Biochemist: The target is a BolA-like protein from Metakinetoplastina: MFRMTRLRMAITAADIEAKLRNSEKLKPVHGVKVVDVSGGCGSFFNITVTSAAFRDRSLVQQHRLVNEVLKGEIPLIHGFSLTTKVE

The starting design is a 63-residue minibinder: MSDEEFYEIYENFLQAIDALERSGASAEAIRALRRAIERAAERYGMPEAFYNNLEELLDDLEN

Modelled complex:
């Protein structure tokens, strides 16, 4: 008899990266770097996103756009740092 | 305070920074918002990463 106990797997860096790279709101995406800085616990991430969609947007507007893309993920983590770049 | 509640506070401050930017923020208004963020971080135990993100945005607004 097997007991499977893994349902509360934390959000991974790969999950966040995939969400950002595939977002229609951020296309074209030139780069994504996501690092789990909580020792693999999925609690804290350093996120860098490079996207042409940030052109002509202020820094706060760029950050709000990323937050909108990640709105399903952010409530499941404790925190993240964010760096946005146009190119 | 739950991670969802921290996110709501964080998002509210992002909206305030955005609004301040659009209105042509005075140095006095920026300082007032910075103090409000500092007090919220202390009162609610805001994750340092969120606090640092907000401070970076205010620093950019001043420049």
């Amino acid at each position: 008899m097997f007991r499977m106990t893994r349902l509360r797997m934390a959000i991974t860096a790969a999950d966040i990266e995939a969400k950002l790279r595939n977002s229609e709101k951020l296309k074209p995406v030139h780069g994504v770097k996501v690092v789990d800085v909580s020792g693999g616990c999925g609690s804290f991430f350093n996120i860098t996103v490079t996207s042409a969609a940030f052109r002509d947007r202020s820094l706060v507007q760029q950050h709000r756009l990323v937050n909108e893309v990640l709105k399903g993920e952010i409530p499941l983590i404790h925190g993240f740092s964010l760096t946005t770049k146009v190119e | 305070m739950s991670d969802e509640e921290f996110y709501e506070i964080y998002e509210n401050f992002l909206q305030a920074i955005d609004a301040l930017e659009r209105s042509g923020a005075s140095a006095e208004a920026i300082r007032a918002l910075r103090r409000a963020i500092e007090r919220a971080a202390e009162r609610y135990g805001m994750p340092e990463a969120f606090y640092n993100n907000l401070e970076e945005l205010l620093d950019d607004l001043e420049n």

How does it sit?

Structural biologist: Its first and third helices lie against the target's helical Leu59, Val60, His63 and Arg64, and along the loop and strand from Ile77 to Leu82. All structures and binding outcomes here are computed, not measured. Each variant is built on the reference, the best design so far.

Biochemist: What if binder Phe50 goes to Ala and Leu57 to Gln?

Structural biologist: Phe50 rests on target Gly79 and Phe80, Leu57 on Leu59, Val60 and His63. Predicted affinity decreases. No reliable placement emerges, perhaps because both changes remove hydrophobic surface.

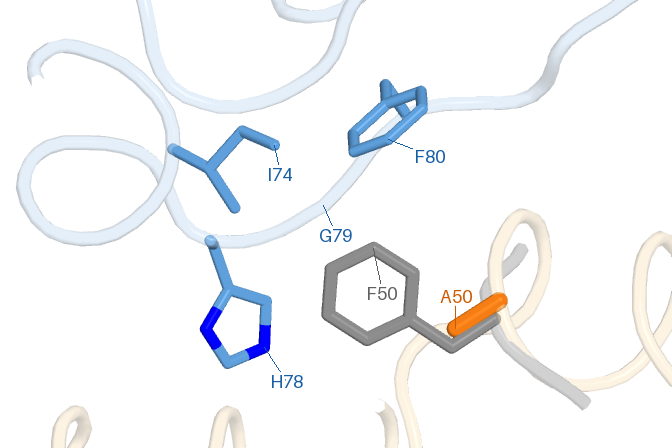
Phe50 to Ala, overlaid on the earlier pose near Gly79 and Phe80, with the old side chain gray, the new orange and target residues blue. Throughout, dashed lines are the polar contacts of just the one model drawn; only those that persist from model to model count as bonds in the text.

Biochemist: Tyr7 to Ile, with Glu56 to Met?

Structural biologist: Tyr7 meets target Ile74, while Glu56 grazes His63 and Leu82. Predicted binding is much weaker, and the pose uncertain. Losing the ring may matter, but neither change is isolated.

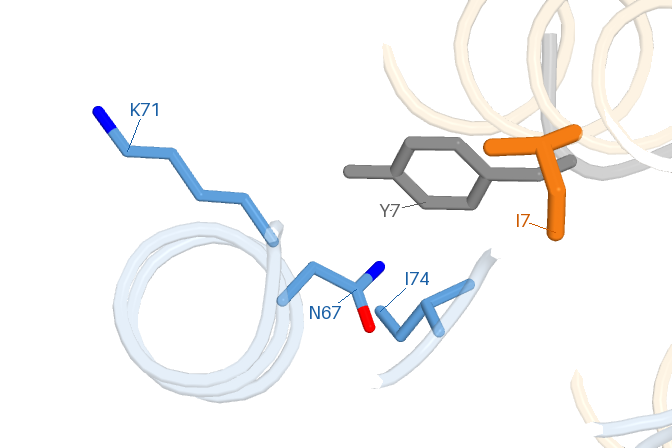
Tyr7 to Ile, near target Asn67 and Ile74.

Biochemist: Asp3 to Asn, with Tyr10 to Glu?

Structural biologist: Asp3 touches target Ile77 and hydrogen-bonds to His78; Tyr10 skims Asn67 and Phe80. Predicted affinity is far lower, with no dependable pose. A carboxylate near Phe80 could be costly to bury.

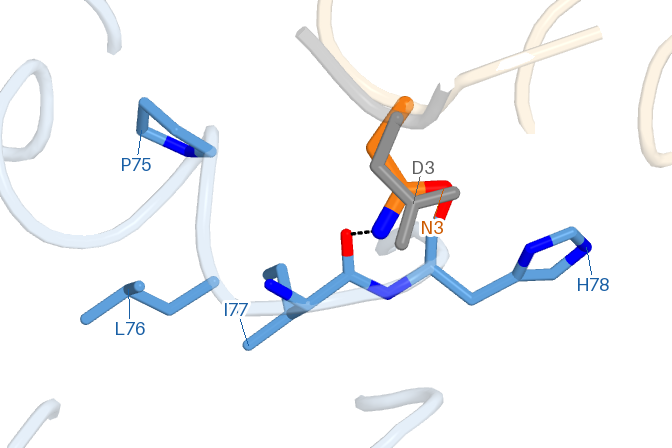
Asp3 to Asn, near target Ile77 and His78.

Biochemist: And Asp3 to Asn, with Gln15 to Lys?

Structural biologist: Asp3 has those same contacts, and Gln15 leans on target Arg64. Predicted affinity increases, making this the reference. Asn3 touches Pro75 and hydrogen-bonds to the Ile77 backbone, while Lys15 hardly reaches Arg64. The amide may suit this loop, which points to Glu10 as the previous variant's problem.

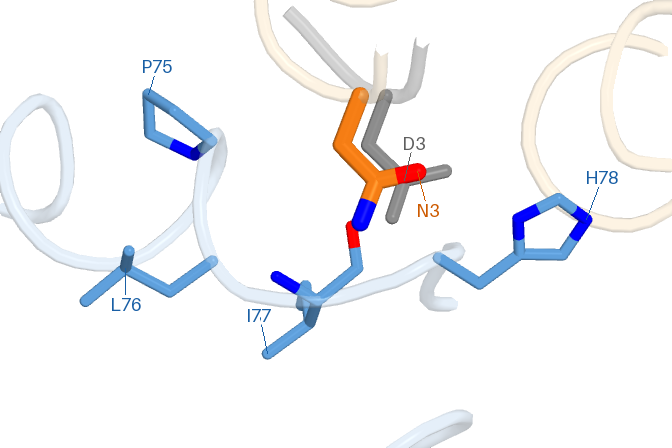
Asp3 to Asn, near target Pro75 and Ile77.

Biochemist: What about Pro47 to His and Asn53 to Val?

Structural biologist: Pro47 now touches target His78. Asn53 lies against Ser81 and hydrogen-bonds to the backbone of Phe80 and Leu82. The modelled interaction gets much weaker. His47 meets Phe44, Val53 only brushes His63, and binder Ala49 loses Phe80. Valine's side chain cannot hydrogen-bond to the strand, a likely cause.

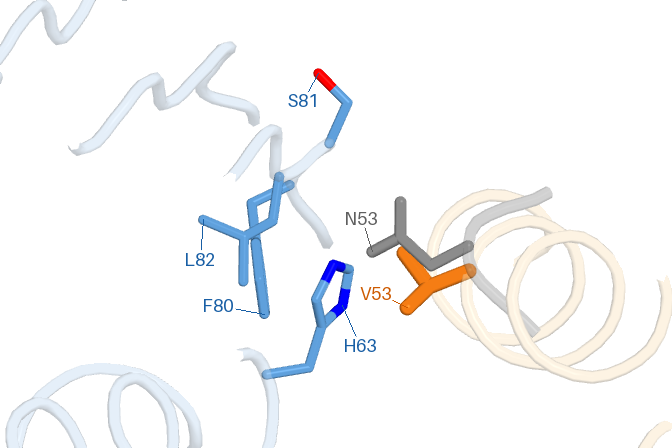
Asn53 to Val, near target Phe80 and Leu82.

Biochemist: Asn3 to Met, with Phe50 to Leu?

Structural biologist: Asn3 holds the target's Ile77 backbone, and Phe50 covers Gly79 and Phe80. Predicted affinity decreases sharply. The placement is unclear; losing the amide, the flat ring or both could explain it.

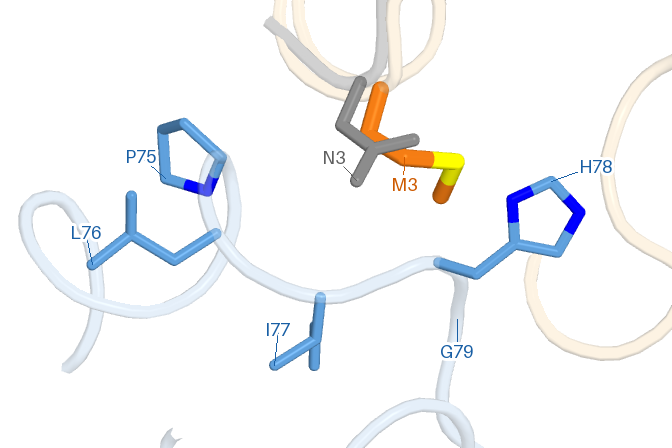
Asn3 to Met, overlaid on the earlier pose near target Pro75 and Ile77.

Biochemist: Leu14 to Gln and Glu21 to Phe?

Structural biologist: Leu14 lies against target Arg64, and Glu21 hydrogen-bonds to Ser58. The pair is predicted to weaken binding greatly. No pose is convincing, plausibly because both positions lose the chemistry those contacts use.

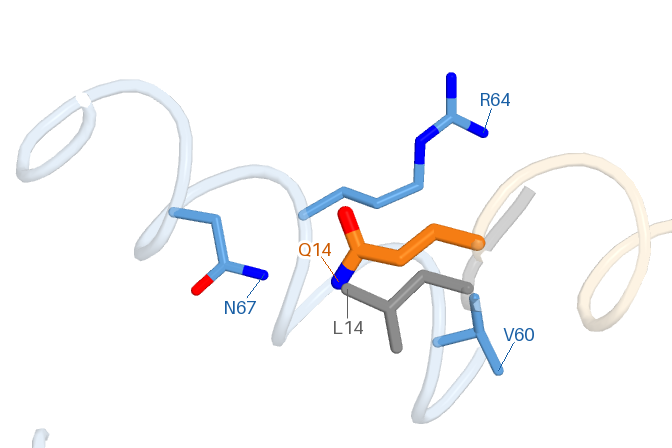
Leu14 to Gln, near target Val60 and Arg64.

Biochemist: Asp18 to Lys, alongside Asn53 to Val?

Structural biologist: Asp18 touches target Val60 and forms a salt bridge with Arg64; Asn53 holds the strand. Predicted binding is far weaker, without a settled pose. Lysine probably repels Arg64, while valine again forfeits the hydrogen bonds.

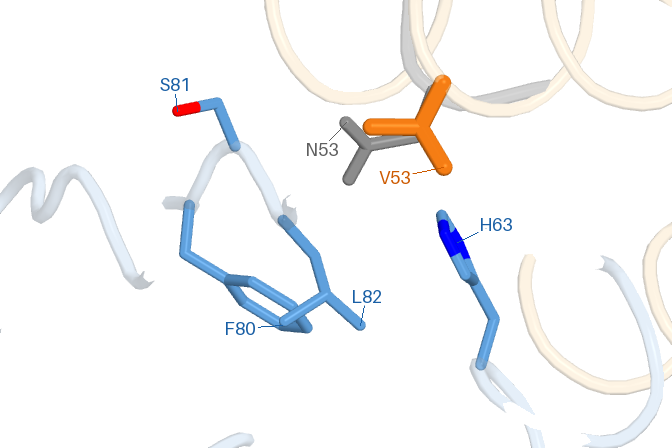
Asn53 to Val, overlaid on the earlier pose near target Phe80 and Leu82.

Biochemist: How do Asp18 to Gln and Ala49 to Leu fare?

Structural biologist: Asp18 pairs with target Arg64, and Ala49 sits on Phe80. Predicted affinity is lower. Gln18 keeps Val60 and hydrogen-bonds to Arg64, which binder Lys15 now touches; Leu49 spans target Phe44, Gly79 and Phe80. The added packing may not repay the lost salt bridge.

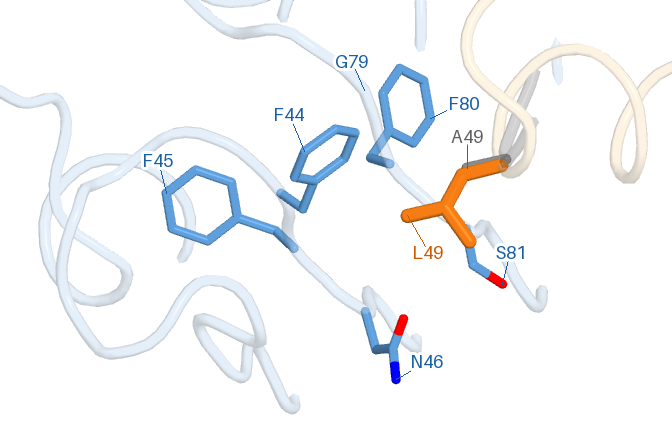
Ala49 to Leu, near target Phe44, Gly79 and Phe80.

Biochemist: Asn3 to Tyr, with binder Asp60 to Met?

Structural biologist: Asn3 sits at target Pro75 and Ile77, Asp60 against Leu59. The modelled interaction gets far weaker, and its geometry is doubtful. Tyrosine may crowd the loop, though Met60 could contribute.

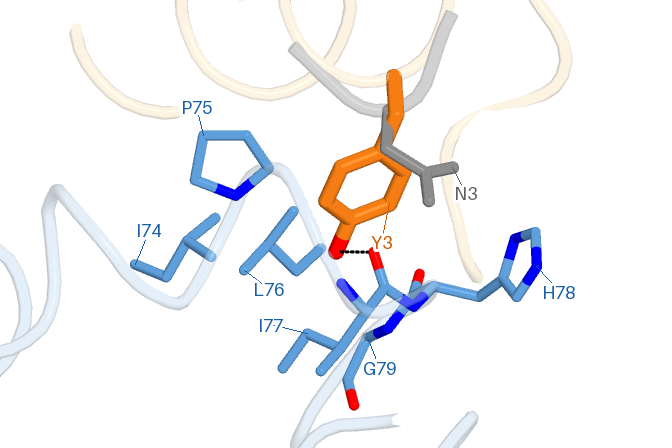
Asn3 to Tyr, near target Pro75 and Ile77.

Biochemist: Asn3 to Val and Lys15 to Glu?

Structural biologist: Asn3 bonds to target Ile77, while Lys15 just grazes Arg64. Predicted affinity decreases steeply, leaving no trustworthy pose. Glutamate should suit a nearby arginine, so I suspect the missing amide.

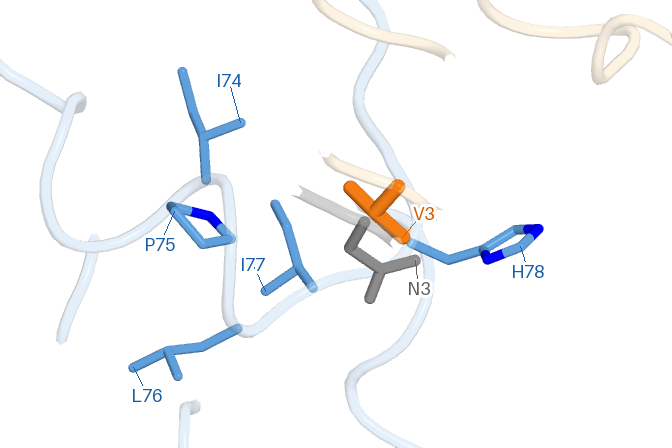
Asn3 to Val, near target Pro75 and Ile77.

Biochemist: Phe50 to Tyr alone?

Structural biologist: Phe50 covers target Gly79 and Phe80. This change is predicted to strengthen binding and joins the reference. Tyr50 keeps both contacts, and binder Tyr7 gains target Asn67. A flat ring probably fits well over glycine, but the contacts show no specific role for the hydroxyl.

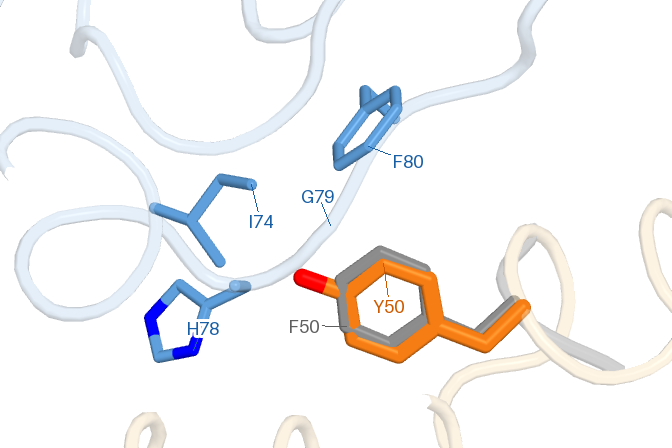
Phe50 to Tyr, near target Gly79 and Phe80.

Biochemist: Asp18 to Arg, with Leu57 to Met?

Structural biologist: Asp18 pairs with target Arg64; Leu57 nestles among Leu59, Val60 and His63. Predicted affinity is much lower, and the placement unresolved. Repulsion between arginines is plausible, though methionine may also fit poorly.

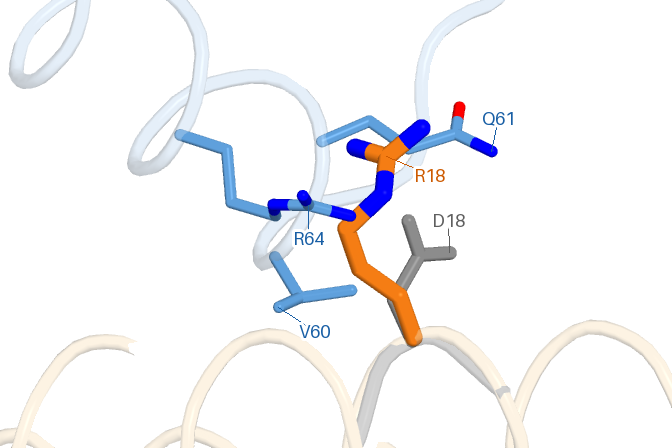
Asp18 to Arg, overlaid on the earlier pose near target Val60 and Arg64.

Biochemist: Asp18 to Lys, with Asp60 to Ala?

Structural biologist: Asp18 meets target Val60 and Arg64, and Asp60 meets Leu59. Predicted binding is much weaker, with no clear pose. Every variant with a positive residue at 18 has suffered, suggesting repulsion, although each carries another change.

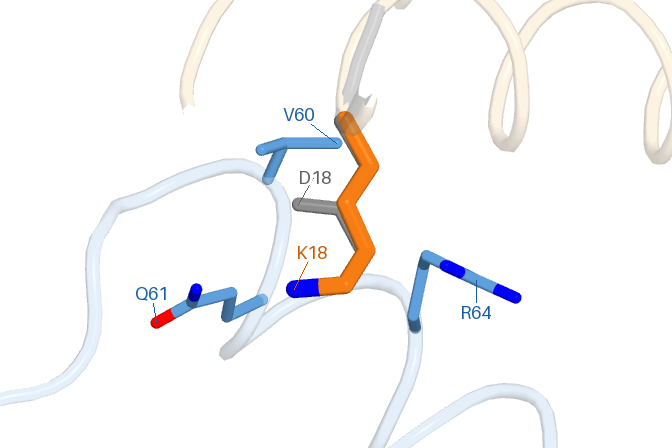
Asp18 to Lys, overlaid on the earlier pose near target Val60 and Arg64.

Biochemist: What happens with Glu4 to Arg and Tyr7 to Phe?

Structural biologist: Glu4 touches target Pro75; Tyr7 touches Asn67 and Ile74. Predicted affinity is higher, so both changes enter the reference. Those contacts persist, while binder Leu14 gains Val60 and Asp18 loses its packing against Arg64 but keeps the salt bridge. These shifts don't clearly explain the gain.

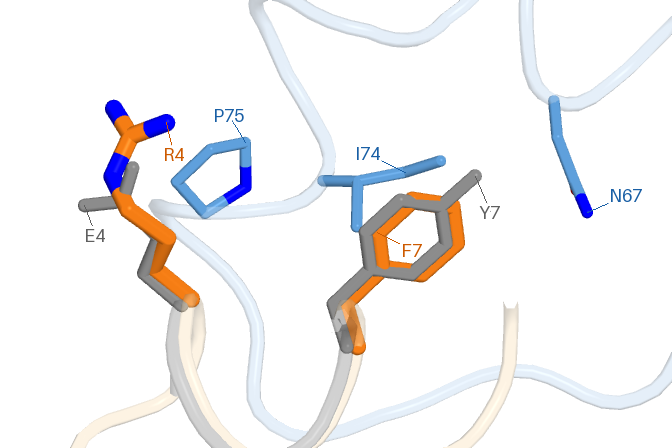
Tyr7 to Phe and Glu4 to Arg, near target Asn67, Ile74 and Pro75.

Biochemist: Ser23 to Ala and Ala49 to Ser?

Structural biologist: Ser23 has no lasting contact; Ala49 rests on target Phe80 and Ser81. The modelled interaction gets weaker. Ser49 touches Phe44 and hydrogen-bonds to the Phe80 backbone. Binder Asp18 regains its packing, but Leu14 loses Val60, Asn53 loses Ser81, and binder Arg22 approaches the like-charged target Arg64. Serine may nudge the binder out of position.

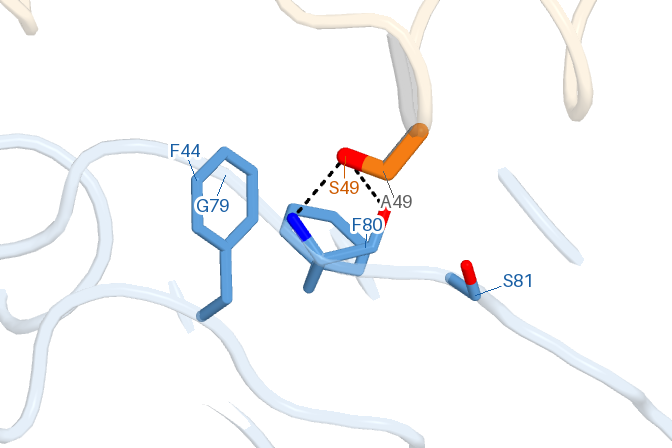
Ala49 to Ser, near target Phe44 and Phe80.

Biochemist: Glu56 to Val, with Leu57 to Met?

Structural biologist: Glu56 skims target Leu82, and Leu57 contacts Leu59, Val60 and His63. Predicted affinity decreases greatly. Met57 keeps the same partners, Val56 grazes Leu59, and binder Asn53 loses Ser81. Leucine's shape may matter, but the contacts hardly explain so large a drop.

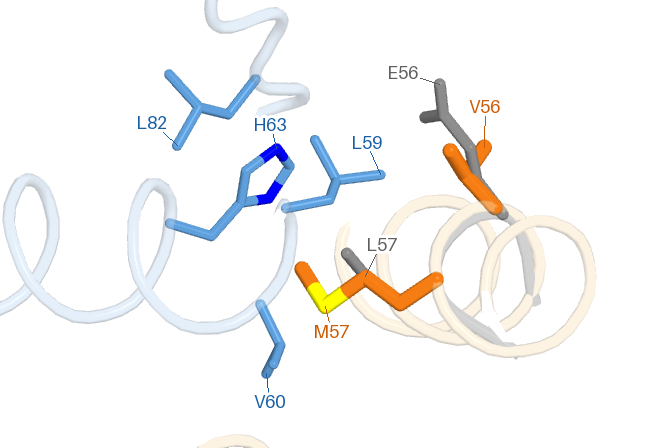
Leu57 to Met and Glu56 to Val, near target Leu59, Val60 and His63.

Biochemist: Ala49 to Ser, with Tyr50 to Arg?

Structural biologist: Together Ala49 and Tyr50 cover target Gly79 through Ser81. Predicted binding is far weaker, and no pose is reliable. The earlier Ser49 variant loses less, so replacing the ring with a flexible, charged chain probably adds to the cost.

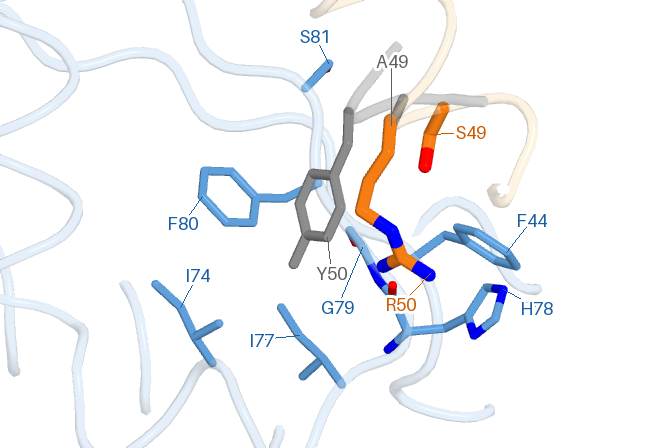
Tyr50 to Arg and Ala49 to Ser, overlaid on the earlier pose near target Gly79, Phe80 and Ser81.

Biochemist: Phe6 to Leu, Asp18 to Glu and binder Asn63 to Gln?

Structural biologist: Phe6 touches target His78, Asp18 meets Val60 and Arg64, and Asn63 has no consistent partner. The modelled interaction gets stronger, and this becomes the reference. Glu18 keeps Val60 and the salt bridge, Leu6 and Gln63 make no stable contact, and binder Lys15 settles against Arg64 despite their like charges. Glutamate's reach may help, but the changes cannot be separated.

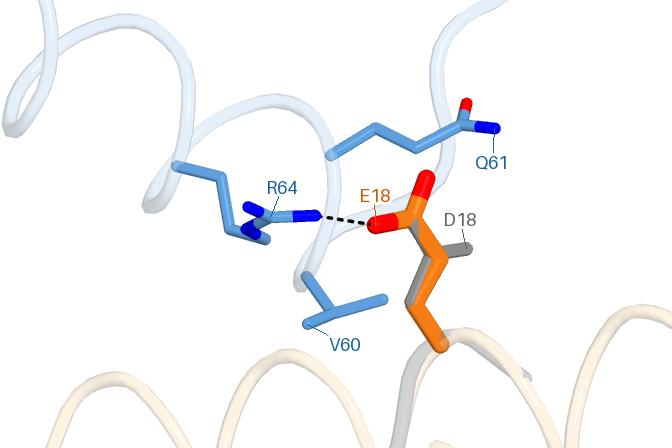
Asp18 to Glu, near target Val60 and Arg64.

Biochemist: Which design is best overall?

Structural biologist: That one, with a confidently modelled interface and far higher predicted affinity than the start: MSNRELFEIYENFLKAIEALERSGASAEAIRALRRAIERAAERYGMPEAYYNNLEELLDDLEQ

It carries Asn3, Arg4, Leu6, Phe7, Lys15, Glu18, Tyr50 and Gln63.

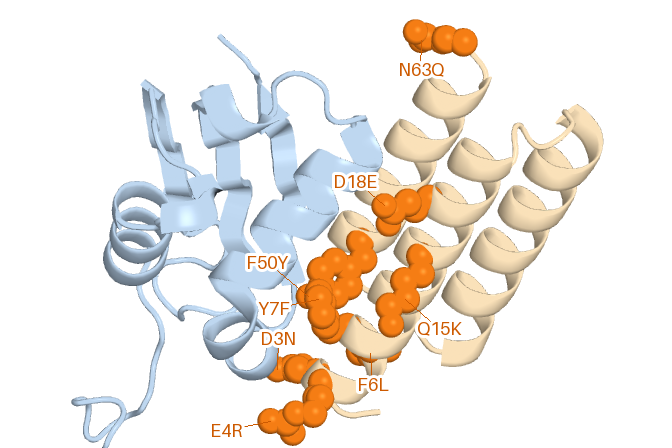
The final complex, with the target pale blue, the binder pale orange and changed side chains as orange spheres.

Biochemist: So what does this target want?

Structural biologist: Along its loop and strand, the predictions favor asparagines at binder positions 3 and 53 to hydrogen-bond to the backbone, a small alanine at 49, and an aromatic ring at 50 over Gly79 and Phe80. Tyrosine there is the only change assessed alone; the other preferences are inferred from combinations.

Against the target's helical surface, they favor a ring at binder position 7 beside Ile74, leucines at 14 and 57 around Val60, and acids at 11 and 18 paired with Arg64. The best design also keeps Ile17 on target Val60, Glu21 on Ser58 and Asp60 on Leu59. The predictions argue against positive charge at 18 or 50, an acid at 10, and hydrophobic replacements for either asparagine or Glu56.